User: The target is large ribosomal subunit protein bL27, from Bacteria candidate phyla, and the binder is a nanobody.

Target sequence: MARTVAAGSVVTSSNVPGKRLGVKKYEGEMVRSGNIILRQRGSVFHPGKNTYMSKDFTIHANTNGKVKFRKMSGYKRGQYYVDVVESV

Starting nanobody: QVQLQESGGGLVQAGGSLRLSCAASGNTSSILLMGWYRQAPGKEREFVAGIYGDDTKYADSVKGRFTISRDNAKNTVYLQMNSLKPEDTAVYYCAALFRGEEGMYWGQGTQVTVSS

Structure prediction before any mutation:
């Protein structure tokens, strides 16, 4: 961990709720392009079809559609891709 | 394999309360996230409430009336439904995403009927 956070930034209990970790859109919910699907500390969820992940591990929709969680295989067992499936 | 079993549904008058339970059994995989969904006659299944770690989310139509909670020791998630309205009438489904499992697992559903 090369980045250092100074002790003076410990006032992280600020009232900025938009930074709270969690799932903002669950399986089957509709999203629009650019919407935040979830915020996470690490990469338990990975960007999949029609999604992207920003530097802070937030996953965003790249298109309009429904959220779907898809299992990752291989050495990343126990993790999931987050897809946006376009609606007809 | 993994099974989700809902309970606590039934008939209740408007303004009343019910508590739904969803117990997970089968494989010992830990729950990654859980949600409650509902499907009214002639409508698509819709999201109601979800829990992921300490974070919860509610559909706008149930905010302030429904509360999702979790007992990790029992692998059980609850949905406390207060101030029930006739439009809350639906089959309620529990769904969970388990580590090491493919996709969401769904329960069989429990009927909730709210009479006017």
């Amino acid at each position: 961990m090369a980045r250092t956070v100074a002790a003076g930034s410990v006032v992280t209990s600020s009232n900025v709720p938009g930074k709270r970790l969690g799932v903002k859109k669950y399986e089957g919910e509709m999203v629009r392009s650019g919407n935040i699907i979830l915020r996470q500390r690490g990469s338990v969820f990975h960007p999949g079809k029609n999604t992207y992940m920003s530097k802070d591990f937030t996953i965003h929709a790249n298109t309009n559609g429904k959220v779907k969680f898809r299992k990752m295989s291989g050495y990343k067992r126990g993790q999931y891709y987050v897809d946006v499936v376009e609606s007809v | 394999q993994v099974q989700l079993q809902e309970s606590g549904g039934g008939l209740v008058q408007a303004g009343g309360s019910l508590r739904l339970s969803c117990a997970a059994s089968g494989n010992t995989s830990s729950i990654l996230l859980m949600g409650w969904y509902r499907q009214a006659p002639g409508k698509e299944r819709e999201f109601v409430a979800g829990i992921y770690g300490d974070d919860t989310k509610y559909a706008d139509s149930v905010k302030g009336r429904f509360t999702i909670s979790r007992d990790n020791a029992k692998n059980t998630v609850y949905l406390q439904m207060n101030s029930l309205k006739p439009e809350d009438t639906a089959v309620y489904y529990c769904a969970a995403l388990f580590r090491g499992e493919e996709g969401m697992y769904w329960g069989q559903g429990t009927q909730v009927t709210v009479s006017s």

What is the site like?

Expert: Its strands and loops present hydrophobic and aromatic residues, including V23, Y26, F45, F69 and Y80, alongside basic ones such as K24, K66 and K71 and the acidic E27 and E29. Numbering is sequential along each chain, not by an antibody scheme. All structures and outcomes here are computed, not measured.

User: In the first trial, is Y52L in the binder harmful or helpful?

Expert: Very harmful, the prediction suggests. Y52 in CDR2 rests against target G22, V23 and F45, and with leucine the binder cannot be placed reliably. The broad aromatic ring may cover this patch in a way leucine cannot.

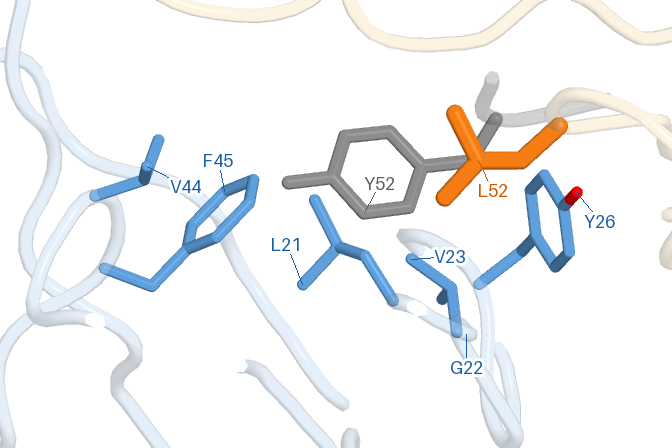
Y52L, with the old side chain gray, the new one orange, and target residues including G22, V23 and F45 blue. The close-ups each come from a single predicted structure, whose polar contacts are dashed; the discussion ignores those that don't recur across predictions.

User: Classify E102R as affinity-enhancing, affinity-reducing or neutral.

Expert: Predicted to be about neutral. E102 in CDR3 lies against target K71, which arginine only grazes. Since reversing the charge costs little, attraction to K71 seems unimportant in this design. The starting nanobody remains the current lead.

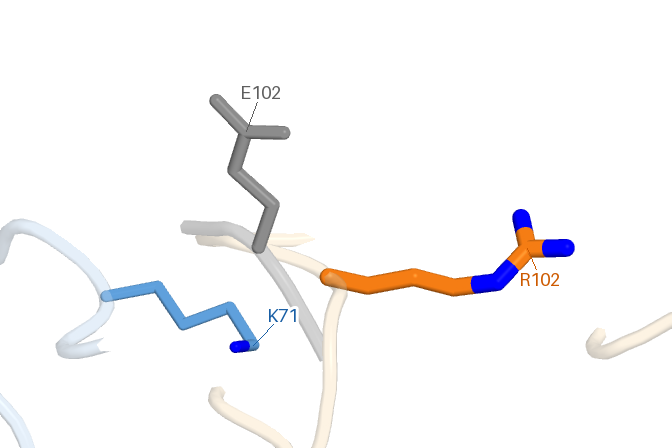
E102R beside target K71.

User: Would G103Y be a gain or a loss for binding?

Expert: A predicted loss. G103 in CDR3 skims target F69, K71 and Y80, whereas tyrosine settles against K71. That closer contact does not explain the loss; perhaps the loop needs glycine's flexibility.

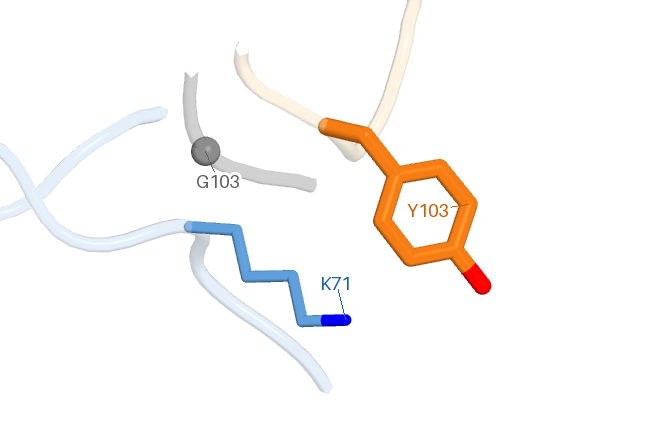
G103Y near target K71, with the old binder laid onto the new pose.

User: Predict the effect of L33E on complex formation.

Expert: It is predicted to be strongly disfavoured. L33 in CDR1 contacts target Y26, and the variant has no dependable pose. Burying a charge against that ring is probably costly.

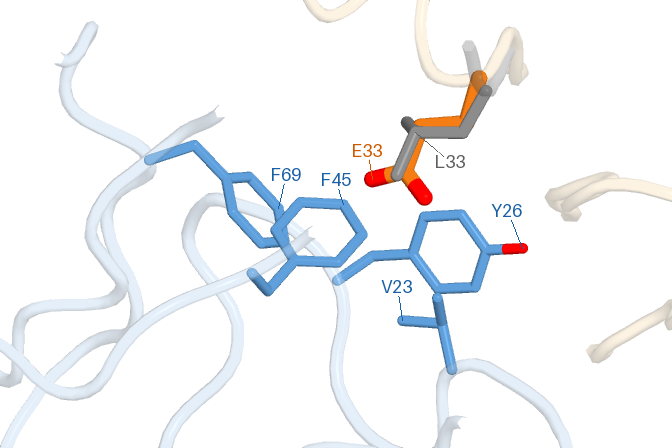
L33E laid onto the earlier pose, with target V23, Y26, F45 and F69.

User: Does L32Y/I51W bind more tightly than the current lead?

Expert: No, predicted binding is weaker. L32 in CDR1 nestles against target V44, F45 and Y80, while the backbone of I51 in CDR2 hydrogen-bonds to target Y26. The variant's placement is uncertain. Either larger ring could crowd its surroundings, but the trial does not separate them.

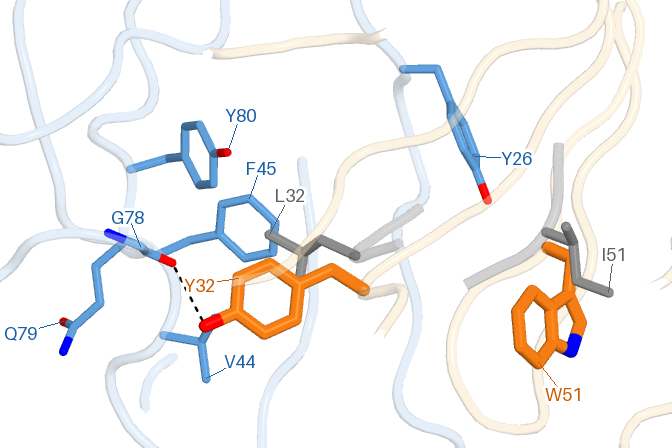
L32Y/I51W with target Y26, V44, F45 and Y80.

User: Would you expect E101V/E102Q to help the binder engage?

Expert: No, modelled engagement is about the same. In CDR3, E101's backbone hydrogen bond to target Y80 and E102's packing against K71 give way to glancing contacts, valine with K71 and glutamine with both. Neither acid appears essential in this setting.

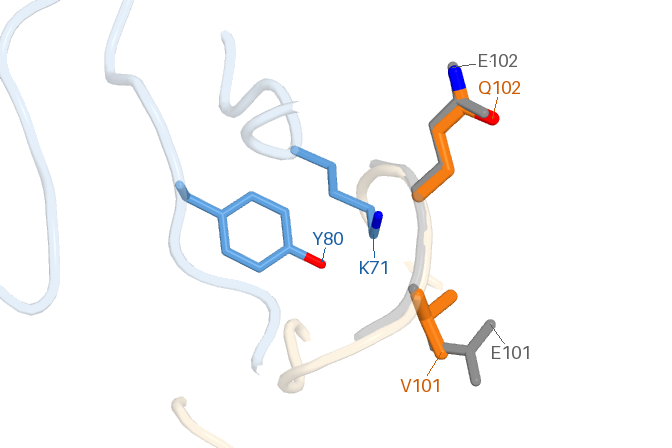
E101V/E102Q beside target K71 and Y80.

User: Is I51P harmful or helpful?

Expert: Harmful, by a wide predicted margin. I51 hydrogen-bonds to target Y26 through its backbone, and no convincing complex emerges with proline. Proline lacks an amide hydrogen and restricts the backbone, so it may distort this part of CDR2.

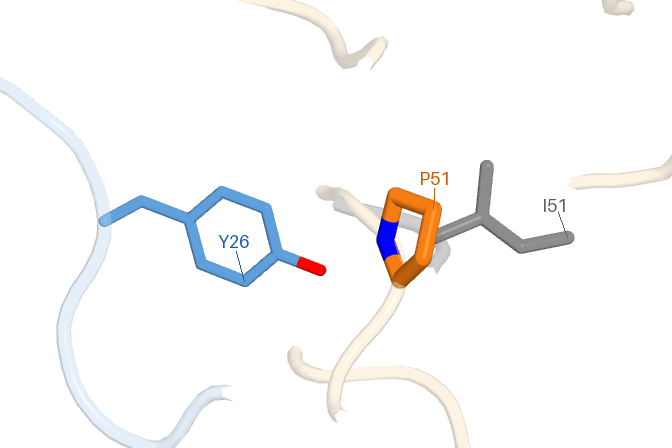
I51P laid onto the earlier pose, next to target Y26.

User: How would you classify the effect of F98E/M104L on affinity?

Expert: Affinity-enhancing in the prediction, so this becomes the current lead. Both CDR3 positions keep their roles: 98 makes a backbone hydrogen bond to target Y80, and 104 sits against target E27. Elsewhere, binder D55 gains a hydrogen bond to the backbone of target V23. Added negative charge may suit this basic site, but this trial alone cannot credit either replacement.

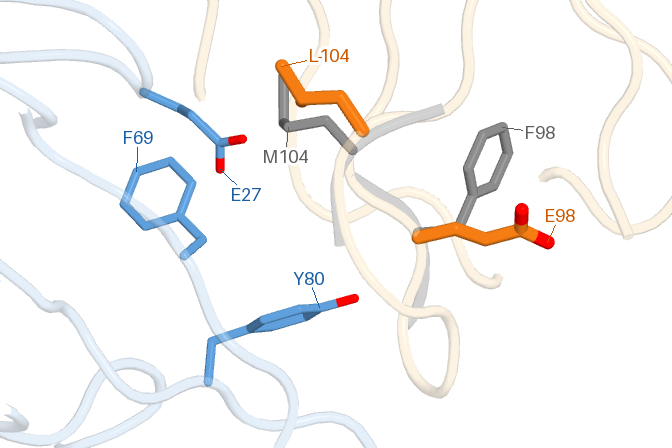
F98E/M104L with target E27, F69 and Y80.

User: Would G50S/D55L be a gain or a loss?

Expert: A large computed loss. In CDR2, G50 brushes target Y26, while D55 contacts G22 and bonds to the V23 backbone. The variant cannot be positioned with confidence. Serine may be cramped, or leucine may fail to replace aspartate's polar interactions.

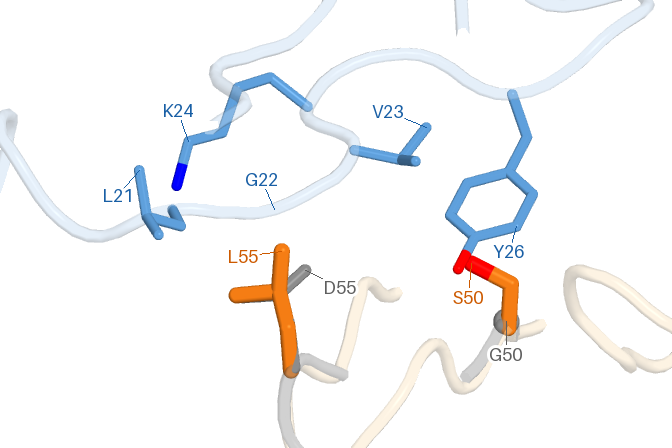
G50S/D55L laid onto the earlier pose, with target G22, V23, K24 and Y26.

User: What is the predicted effect of K57T on complex formation?

Expert: It is predicted to be favoured, and K57T joins F98E/M104L in the current lead. K57 in CDR2 bonds to the backbone of target K24 and forms a salt bridge with E29, but sits near the like-charged K25. Threonine keeps the packing against K24 and Y26 and bonds to the V23 backbone instead.

Binder Y52 also gains a backbone hydrogen bond to target Y26, binder D55 a salt bridge with K24, and binder E102 a hydrogen bond to the K71 backbone. Less repulsion and a better overall fit plausibly outweigh the lost bridge.

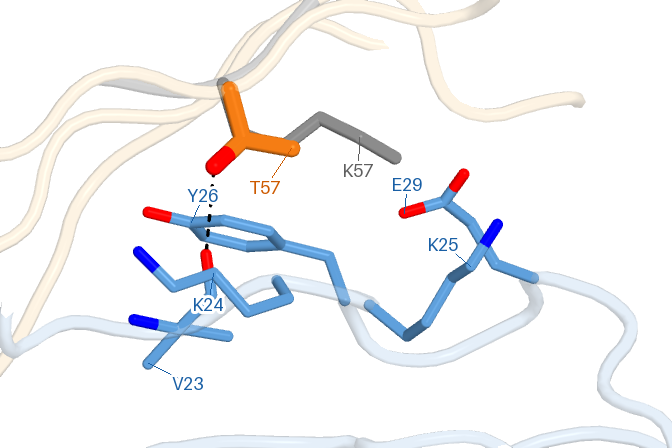
K57T among target V23, K24, K25, Y26 and E29.

User: Does T57K/L97I bind more tightly than the current lead?

Expert: No, binding is expected to be far weaker. T57 bonds to the target's V23 backbone, and L97 in CDR3 leans on target F69 and Y80. The variant gives no trustworthy pose. Restoring lysine undoes the previous gain, though isoleucine may also contribute.

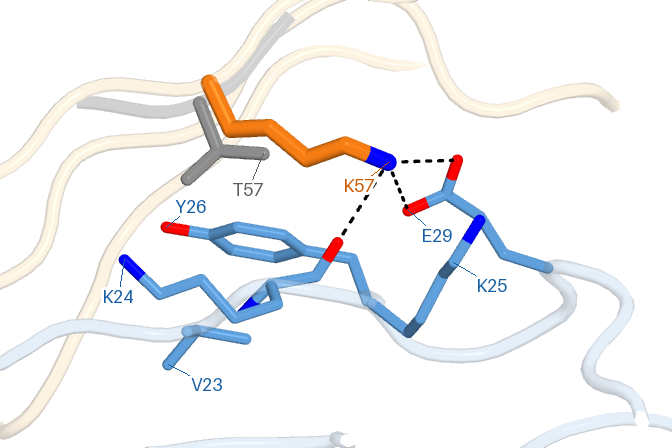
T57K with target V23, K24, K25, Y26 and E29.

User: Should L97I/E98F help engagement?

Expert: No, it is predicted to hinder it severely. In the current lead, L97 meets target F69 and Y80, and E98's backbone bonds to Y80. The new arrangement is too uncertain to describe, and either replacement could be responsible.

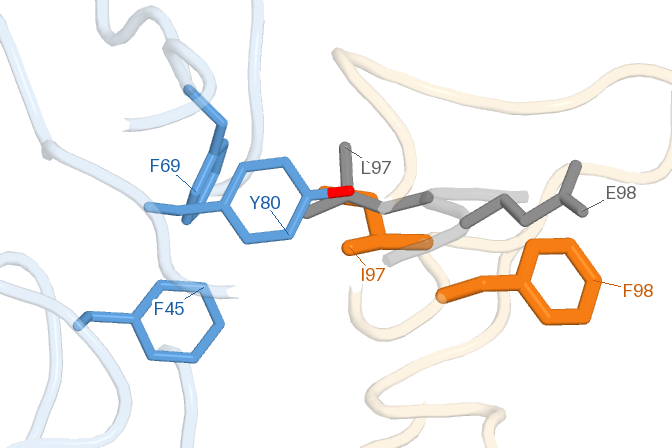
L97I/E98F with target F45, F69 and Y80.

User: Is E102T harmful or helpful?

Expert: Very harmful, as modelled. E102 now both contacts target K71 and bonds to its backbone, whereas the shorter threonine hardly reaches it. Arginine and glutamine are tolerated in the starting design, perhaps because they are longer or because that bond is not there to lose.

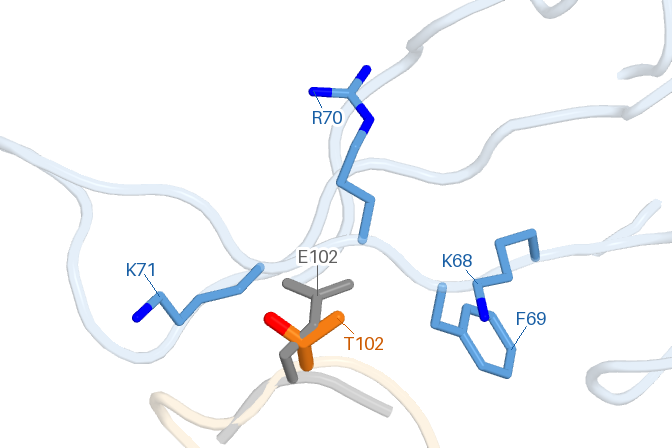
E102T beside target K68, F69, R70 and K71.

User: Is T57L/R99P affinity-enhancing, affinity-reducing or neutral?

Expert: Predicted to be sharply affinity-reducing. T57 bonds to the target's V23 backbone, and R99 in CDR3 rests on target G78. No reliable pose remains after the change. Leucine has no hydroxyl for hydrogen bonding and proline could bend CDR3, so either may be the cause.

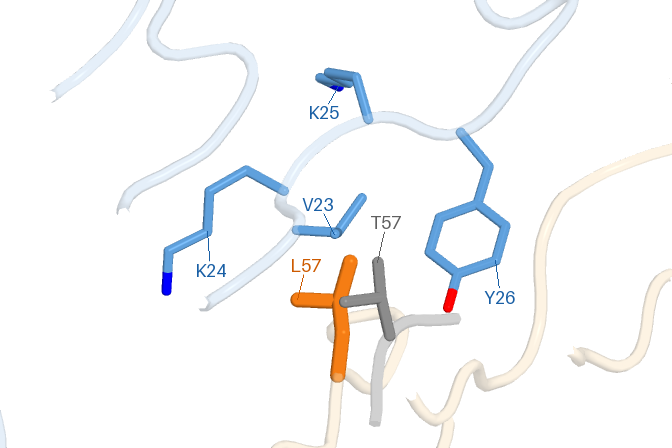
T57L with target V23, K24, K25 and Y26.

User: Would E98F alone be a gain or a loss?

Expert: A large predicted loss. The backbone hydrogen bond to target Y80 survives, so the contacts do not explain it. This isolates glutamate as valuable in the current lead, possibly through longer-range attraction to the basic target.

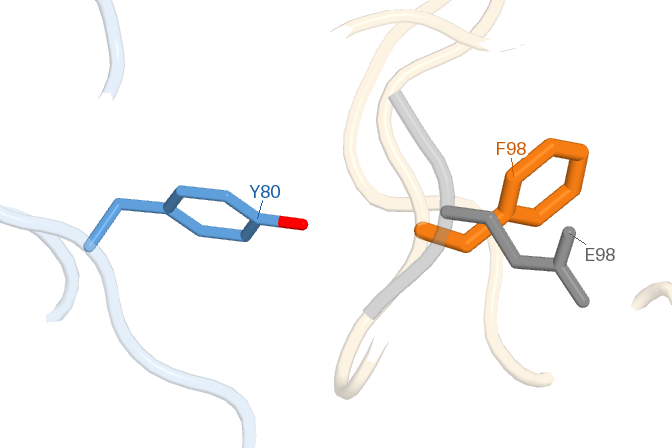
E98F next to target Y80.

User: Predict how T57K/E102T affects complex formation.

Expert: It is computed to be strongly disfavoured. Lysine trades the bond to target V23 for one to the K24 backbone and recovers the E29 salt bridge, but again approaches K25. T102 loses the bond to target K71, and binder Y52 loses its packing against F45. E102T is costly by itself, and lysine probably adds to that.

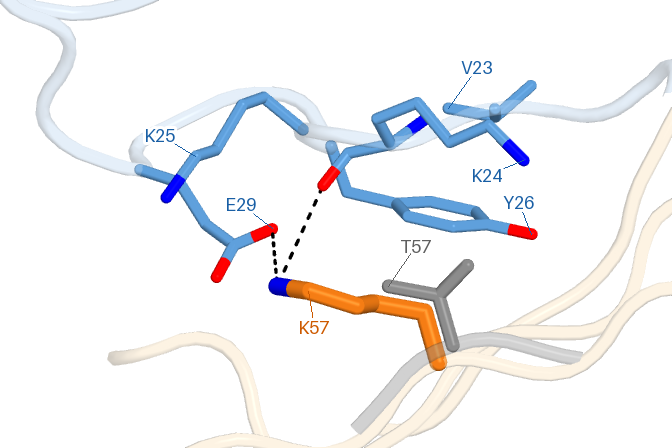
T57K near target K24, K25, Y26 and E29.

User: Does T57K/E98F bind more tightly than the current lead?

Expert: No, modelled binding is much weaker. F98 keeps the backbone bond to target Y80, and K57 again pairs with E29 close to K25. Binder D55 loses its salt bridge with K24, and binder E102 its bond to K71. Both interactions arrive with K57T, which suggests that position 57 influences the wider fit.

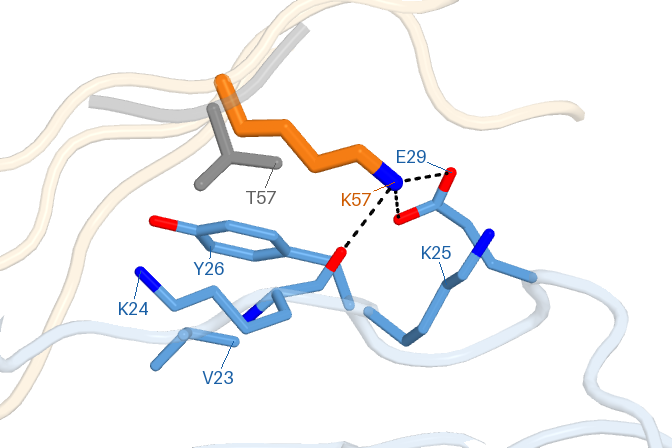
T57K alongside target V23, K24, K25 and E29.

User: Would you expect L97I alone to help engagement?

Expert: No, it is expected to hinder it greatly. Leucine fits against target F69 and Y80, while isoleucine leaves the complex poorly defined. The two are equal in size, so branching next to the backbone is the likely problem. This replacement could by itself account for the losses in both paired trials containing it.

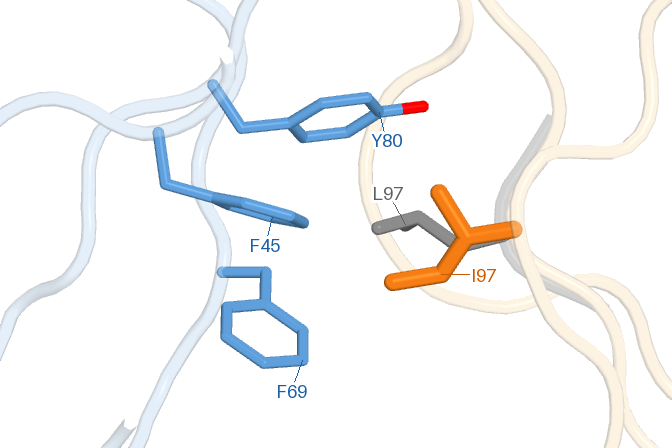
L97I with target F45, F69 and Y80.

User: Which design is best overall?

Expert: K57T/F98E/M104L is predicted to be far better than the start, with moderate confidence in its interface.

Its sequence: QVQLQESGGGLVQAGGSLRLSCAASGNTSSILLMGWYRQAPGKEREFVAGIYGDDTTYADSVKGRFTISRDNAKNTVYLQMNSLKPEDTAVYYCAALERGEEGLYWGQGTQVTVSS

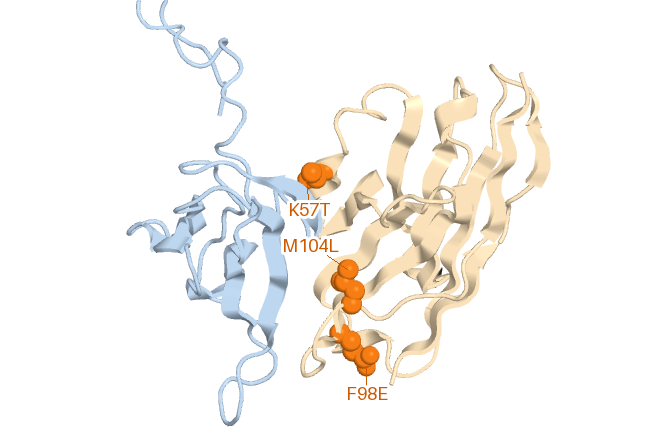
The final complex, with the target pale blue, the binder pale orange and the K57T/F98E/M104L side chains as orange spheres.

User: What does this target want from a binder?

Expert: The predictions favour closely fitted hydrophobic side chains: binder L32 against target V44, F45 and Y80, L33 against Y26, Y52 across G22, V23 and F45, and L97 against F69 and Y80. In the framework, Y37, E44 and F47 add contacts with target E27, K66 and Y26 respectively, though no trial tests them.

Around these, they favour a small polar threonine at binder 57 and acidic residues at 55, 98 and 102, with D55 pairing with target K24 and E102 reaching the K71 backbone. L104 is carried along without evidence of its own benefit.

They argue against lysine at 57 near target K25, a negative charge at 33, leucine at 52, proline at 51, isoleucine at 97, phenylalanine at 98, threonine at 102 and tyrosine at 103.